Fitting a minibinder to a DUF1643 protein

The surface this binder covers, on a DUF1643 domain-containing protein from Humidesulfovibrio mexicanus, is made of several strands, a neighboring helix and the loops around them. The binder, 81 residues long, lays its first helix across it. All structures and binding changes here are a computer model's predictions, not experimental observations.

Target sequence: MLACFTPKEKAPEVHRSAIMAENDTRRYLLTRQWGYGWTVLFVGLNPSTANATHDDPTLRRLIGLARSWEGYGRLLVCNLFSLVSPDPKALLVHPDPVGPLNDFTIHTAVRESELVVAGWGAFRAARERAVQVLESGLLGSNVRCLGQNADGSPKHPLYLPRGVKPVPLEGV

Starting binder: NEEEKKKLRFKAFPLLQQAIIMAKIARYAASDDDEEGAKYLFNAVKDLKKRLKNADKSDDFKKIIKELEEIMKEIKKRFLN

Co-folded model of the target and the binder:
């Protein structure tokens, strides 16, 4: 059953959680749910400070965007890399920034979602991982984004207009 | 009463959906010989199931609980005796 909410009536949050591993140095999945509607999966670069109980600025923007899209009641968040770090330079020195369960978690989340949105930004050193993920078909055949940077990478959601809507991710 | 049951279903259903995702990931971890990851996720799912037990007796909840139990049995059989 789909729940339909008007822009002026926001349903209260009904669930929040995160799947953390290795002494919270990895976050495989973050969930926020406010209804029974459709599910959107967002795929970013890597986790920063958001966890089961805390929302960081990027997550707050994503929740606001997802709630503005008619028919959606759940946000799932995965990343190209599971390694928790506020500084993405840590991805360059870590021996396994992806993590052993990351690809399967993404696979599972995609199958639970009606919409998949990429938004890992223009972090240059992550290009090989992004290409690997896209070419393997891990995100499915209908990946969306919130706009693309000059280099073709999907835009990071922070500072995007509140009314932005998902569009096809092209050229990959 | 029916109003109280409705409130419990609304709170319980998202937790059950999350438990299914966690159980599927734990099953994969077990099949990839990630015993530590499988144990962690199995215990988290077990706690969620306990919180949800008898929260809602509708057929929809019963089907989801059965699916969760089958996944948990599979993980237990492989790594957790």
């Amino acid at each position: 059953m789909l729940a339909c909410f008007t822009p002026k009536e926001k349903a209260p949050e009904v669930h929040r959680s995160a799947i953390m591993a290795e002494n919270d140095t990895r976050r495989y999945l973050l969930t926020r749910q406010w209804g029974y509607g459709w599910t959107v999966l967002f795929v970013g670069l890597n986790p920063s400070t958001a966890n089961a109980t805390h929302d960081d600025p990027t997550l707050r923007r994503l929740i606001g965007l997802a709630r503005s899209w008619e028919g959606y009641g759940r946000l799932l968040v995965c990343n190209l890399f599971s390694l928790v770090s506020p500084d993405p330079k840590a991805l360059l020195v870590h021996p396994d920034p992806v993590g052993p369960l990351n690809d399967f978690t993404i696979h599972t989340a995609v199958r639970e979602s009606e919409l998949v949105v990429a938004g890992w930004g223009a972090f240059r050193a992550a290009r090989e991982r992004a290409v690997q993920v896209l070419e393997s078909g891990l995100l499915g055949s209908n990946v969306r984004c919130l706009g693309q940077n000059a280099d073709g990478s999907p835009k990071h959601p922070l500072y995007l207009p509140r009314g932005v809507k998902p569009v096809p991710l092209e050229g990959v | 009463n029916e109003e109280e049951k409705k409130k419990l279903r609304f709170k319980a259903f998202p937790l059950l959906q999350q438990a299914i995702i966690m159980a599927k990931i734990a099953r994969y971890a077990a099949s990839d010989d990630d015993e530590e990851g499988a144990k962690y996720l199995f215990n988290a799912v077990k706690d969620l199931k306990k919180r949800l037990k008898n929260a809602d007796k509708s057929d929809d909840f019963k089907k989801i609980i059965k699916e969760l139990e089958e996944i948990m049995k599979e993980i237990k059989k492989r790594f957790l005796n």

The first mutant is F13A. The binder's F13, in the first helix, rests against Y36 in a target loop. The mutant is predicted to bind worse, and the model cannot place it with confidence. Losing an aromatic ring at the edge of the interface is the likely cause.

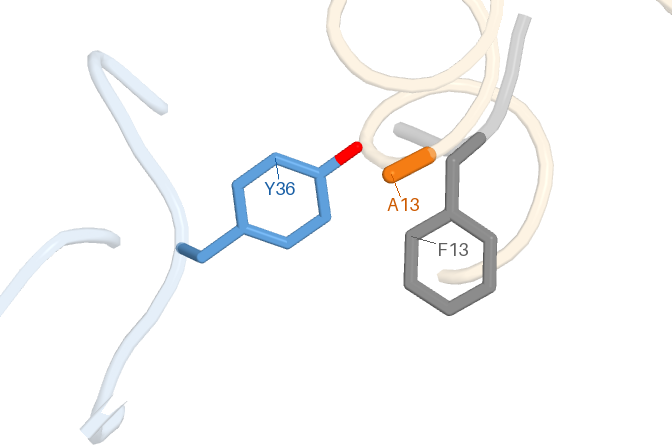
F13A near target Y36, with the old side chain gray, the new one orange and target residues blue. The close-ups each come from a single predicted structure, whose polar contacts are dashed; the text goes by what most predictions agree on, which may be fewer bonds.

L15A shortens a nearby leucine that lies against H15 on a target strand. This is a predicted gain, and it becomes the best design so far. Alanine only grazes that histidine. The binder's P14 takes over contact with target Y36 from F13, while its Q17 and Q18 lose hydrogen bonds to target Q33 and S17. These contacts do not readily explain the gain.

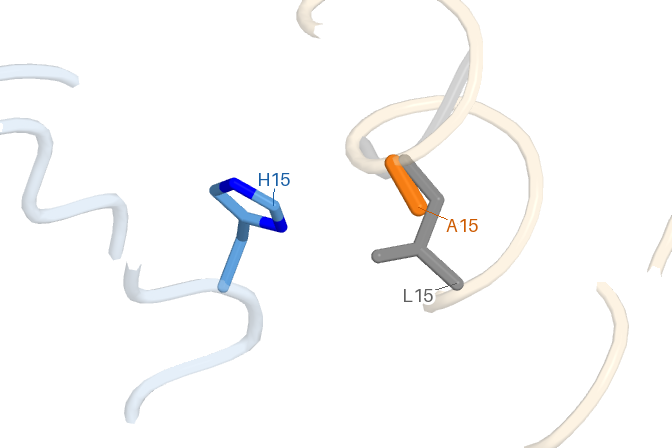
L15A beside target H15.

With L15A carried forward, I25V trims a binder isoleucine that sits on T105 of the target helix. Predicted binding is reduced. Valine reaches both T105 and L101, and the binder's I21 adds target L29 and T108, so having more neighbors need not mean a better fit.

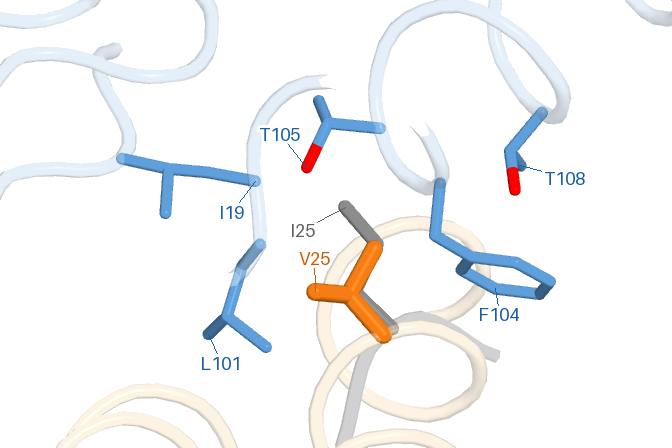
I25V among target I19, L101, F104, T105 and T108.

D34P changes an aspartate in the binder's second helix that just brushes target L101. The result is a large predicted loss, with no reliable placement on the target. Proline lacks the backbone hydrogen that helices use for bonding, so it probably disturbs the binder's fold.

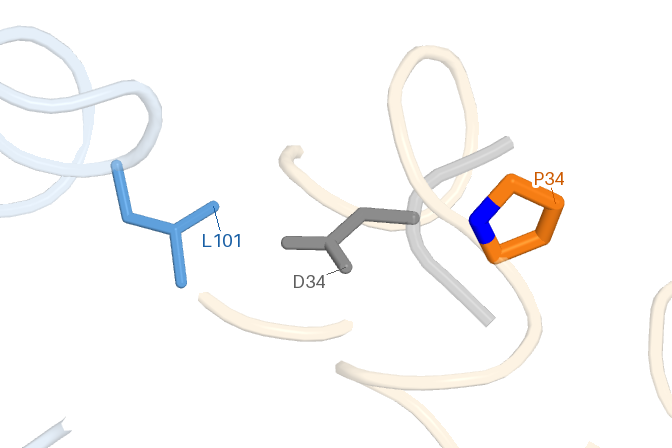
D34P near target L101, with the mutant laid onto the earlier design's pose.

Back in the first helix, Q17L replaces a glutamine that now only skims target Q33. This mutant is predicted to bind far worse, and its position becomes uncertain. Leucine cannot hydrogen bond through its side chain, which may suit this polar spot poorly.

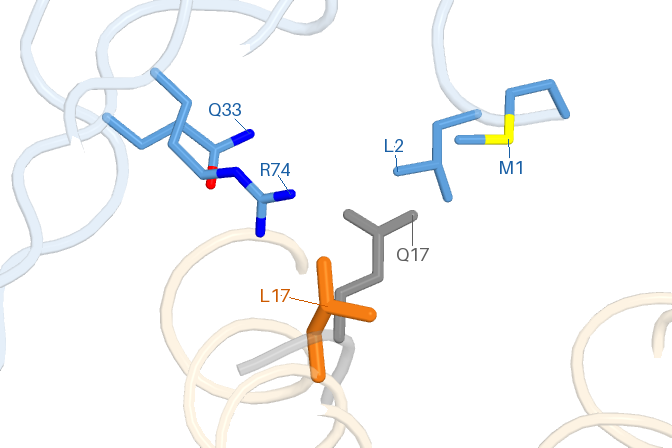
Q17L near target Q33 and R74, with the mutant laid onto the earlier design's pose.

Y28H swaps a binder tyrosine lying against L101 and F104 of the target helix. The mutation is expected to hurt. Histidine keeps F104 but loses L101, and the binder moves, separating its P14 from target V14. A smaller, more polar ring probably covers this hydrophobic patch less well.

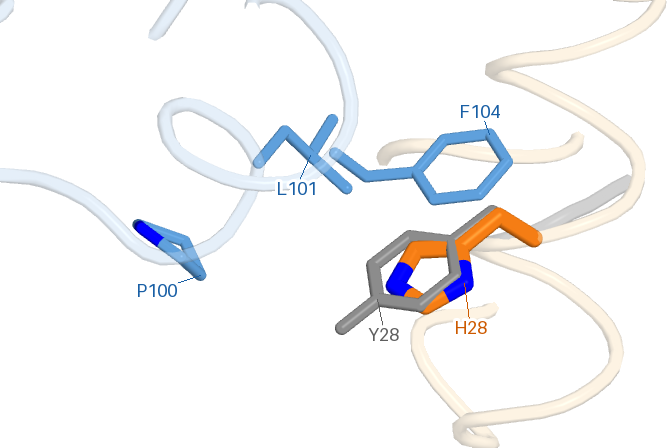
Y28H beside target P100, L101 and F104.

Q17N shortens the binder glutamine at the fringe of target Q33 by one carbon. Predicted binding is improved, making L15A with Q17N the best design so far. Asparagine itself only brushes target R74, but the binder resettles. Its Q18 regains the hydrogen bond to target S17, and its I21 and I25 reach target L76 and F104, though contacts with V14 and L101 are lost. Given the leucine result, a short polar side chain seems to suit this position, perhaps by letting its neighbors seat better.

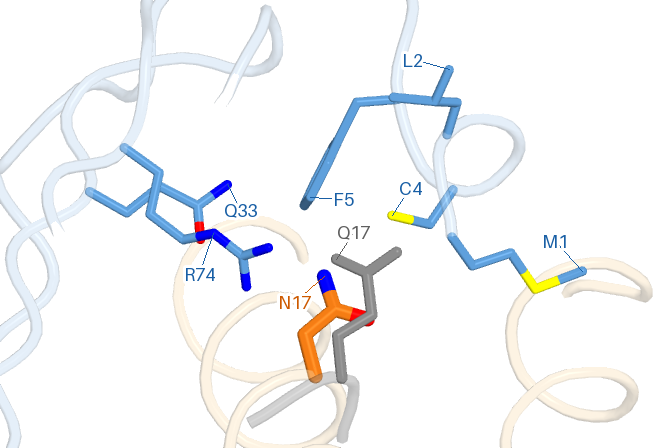
Q17N near target F5, Q33 and R74.

I25V is tried on this new background, where the binder's isoleucine touches target F104, T105 and T108. It gives a predicted loss again. Valine keeps all three neighbors, but the binder shifts, its I21 gaining target L29 and its F10 leaving target F5. Both valine mutants suggest that isoleucine's extra carbon fills the space better.

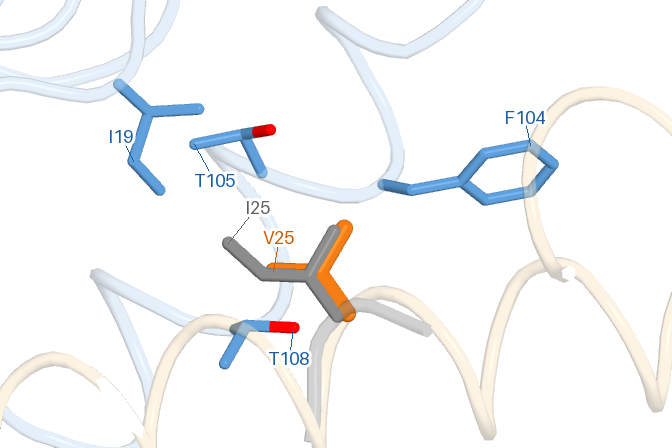
I25V among target I19, F104, T105 and T108.

Y28K puts lysine in place of the binder tyrosine, which now contacts target F104 and H107. It is predicted to bind worse. Lysine retains only F104. As the binder moves, its A29 regains target L101, but its K24 loses a salt bridge to target E112, and I21 and I25 each lose a hydrophobic partner. Like histidine, lysine seems a poor substitute for the broad tyrosine ring.

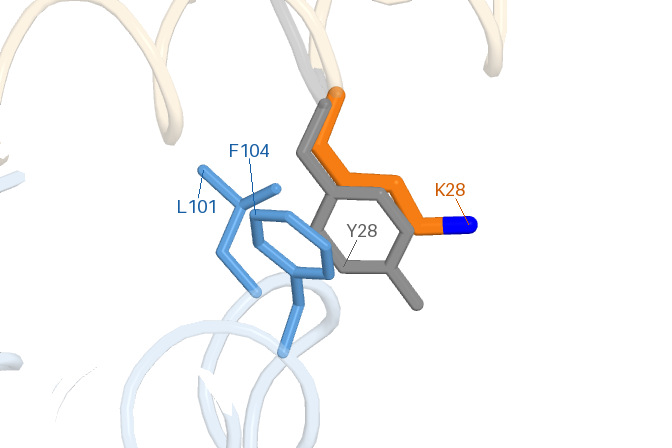
Y28K near target L101 and F104, with the old binder laid onto the new pose.

D60P alters an aspartate in the binder's third helix that has no lasting contact with the target. Predicted binding is sharply reduced, and the model finds no convincing arrangement for the pair. Here too, proline probably disrupts a helix that supports the binding face.

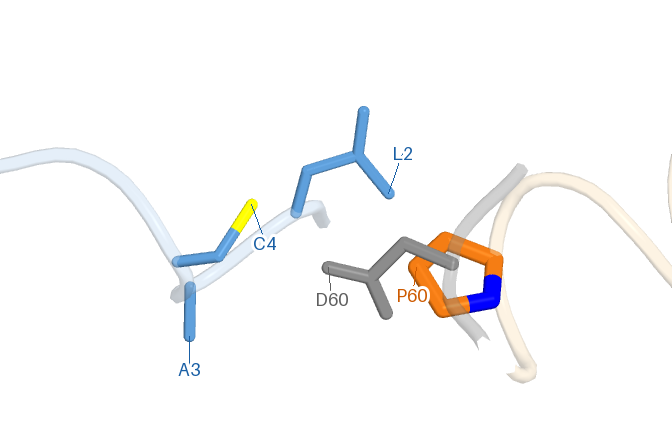
D60P with target L2, A3 and C4.

F13H revisits the binder's F13, which has no stable target contact in the best design so far. The outcome is a large predicted loss. Histidine grazes target Y36, and the binder repositions: its K6 and R9 meet target E114 and E112, while its F10, P14 and I25 lose target F5, H15 and F104. With alanine also unfavorable, phenylalanine may help set how the first helix sits, even when it touches little.

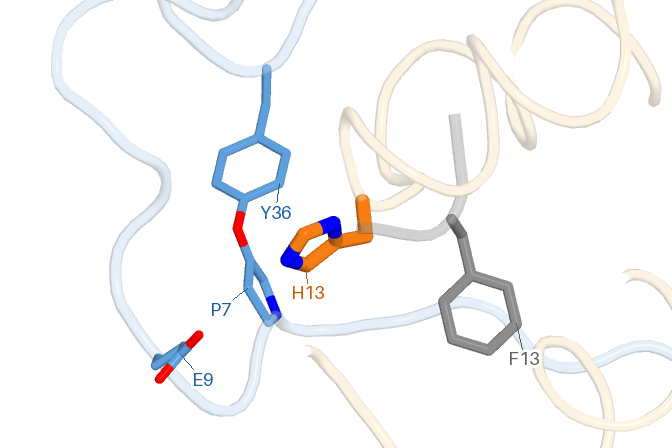
F13H near target P7, E9 and Y36, with the old binder laid onto the new pose.

I21F enlarges a binder residue nestled against target L76 and E112. The mutant is predicted to bind much worse and has no dependable placement. The rigid ring is probably too bulky for the space between the target's strands and helix.

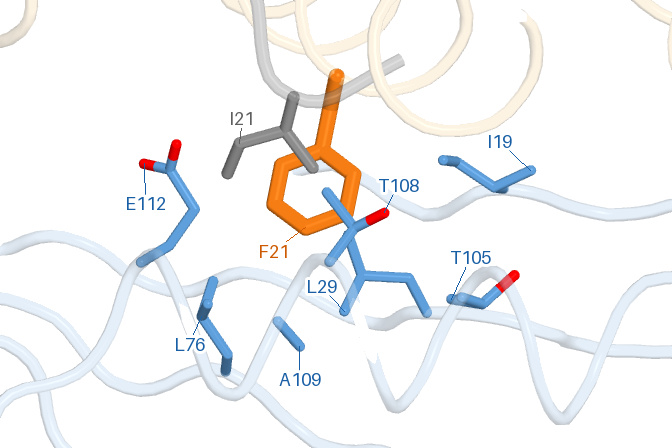
I21F among target I19, L29, L76, T108 and E112.

Q18K replaces the binder glutamine that hydrogen bonds to S17 and T31 on the target's strands. This brings a large predicted loss, and the model is unsure where the binder goes. Glutamine's amide both donates and accepts hydrogen bonds, whereas lysine only donates and may push a charge into a sheltered site.

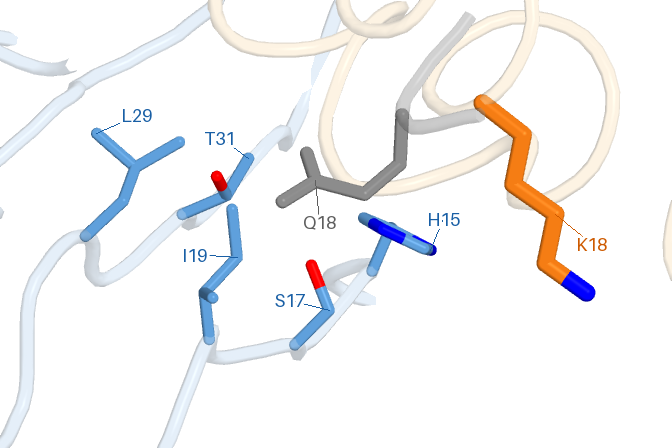
Q18K near target H15, S17 and T31, with the mutant laid onto the earlier design's pose.

G37K adds a side chain in the binder's second helix, where glycine makes only glancing contact with target L101. It is predicted to bind far better and joins L15A and Q17N in the best design so far. The lysine holds no steady contact with the target. Instead the binder shifts, and its F10 trades target F5 for Q33, W34 and G35, while its I21 and I25 lose target L76 and T108. Lysine favors helices more than glycine does, so the benefit may come from a steadier binder.

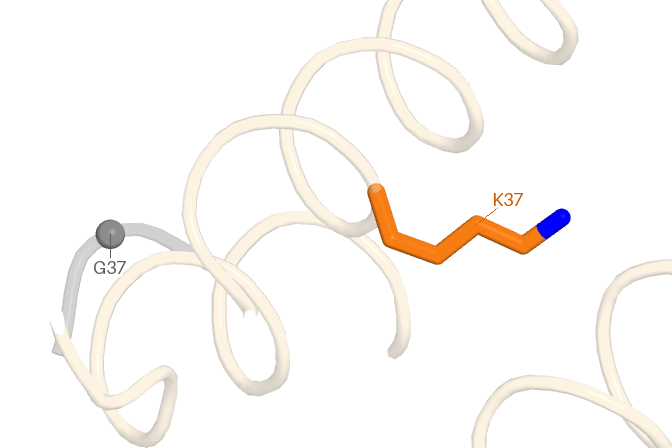
G37K, with the old binder laid onto the new pose and no target residue close enough to draw.

D34L changes the second-helix aspartate, now clear of the target. Predicted binding is essentially unchanged, and the mutation is not kept. Leucine makes no lasting contact either. This fits the idea that the earlier problem here was proline's backbone, more than the loss of aspartate.

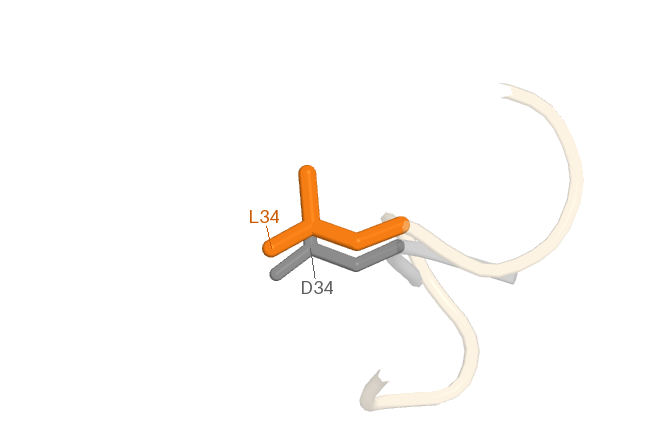
D34L, with no target residue close enough to draw.

The best design overall carries L15A, Q17N and G37K. It is predicted to bind far better than the start, with a confidently modelled interface.

Final binder: NEEEKKKLRFKAFPALNQAIIMAKIARYAASDDDEEKAKYLFNAVKDLKKRLKNADKSDDFKKIIKELEEIMKEIKKRFLN

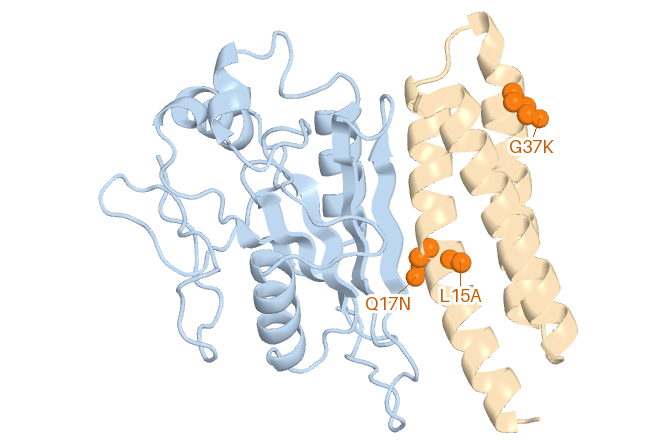
The final complex, with the target pale blue, the binder pale orange and the changed side chains as orange spheres.

For this target, the predictions favor a binder helix with glutamine at 18 to hydrogen bond with target S17 and T31, isoleucine at 21 against L29, T108 and E112, isoleucine at 25 against F104 and T105, and tyrosine at 28 over L101 and F104. Phenylalanine is preferred at binder position 13, beside target Y36. The binder's F10 covers the target's Q33 to Y36 stretch, and its K76, L80 and N81 meet target A21 to D24, though none of those four binder residues was mutated.

Around this core, the predictions favor alanine at binder position 15, a short polar side chain at 17 and lysine over glycine at 37. They argue against proline in the supporting helices, leucine at 17, lysine at 18, an aromatic ring at 21, a smaller side chain at 25, and giving up the large rings at 13 and 28.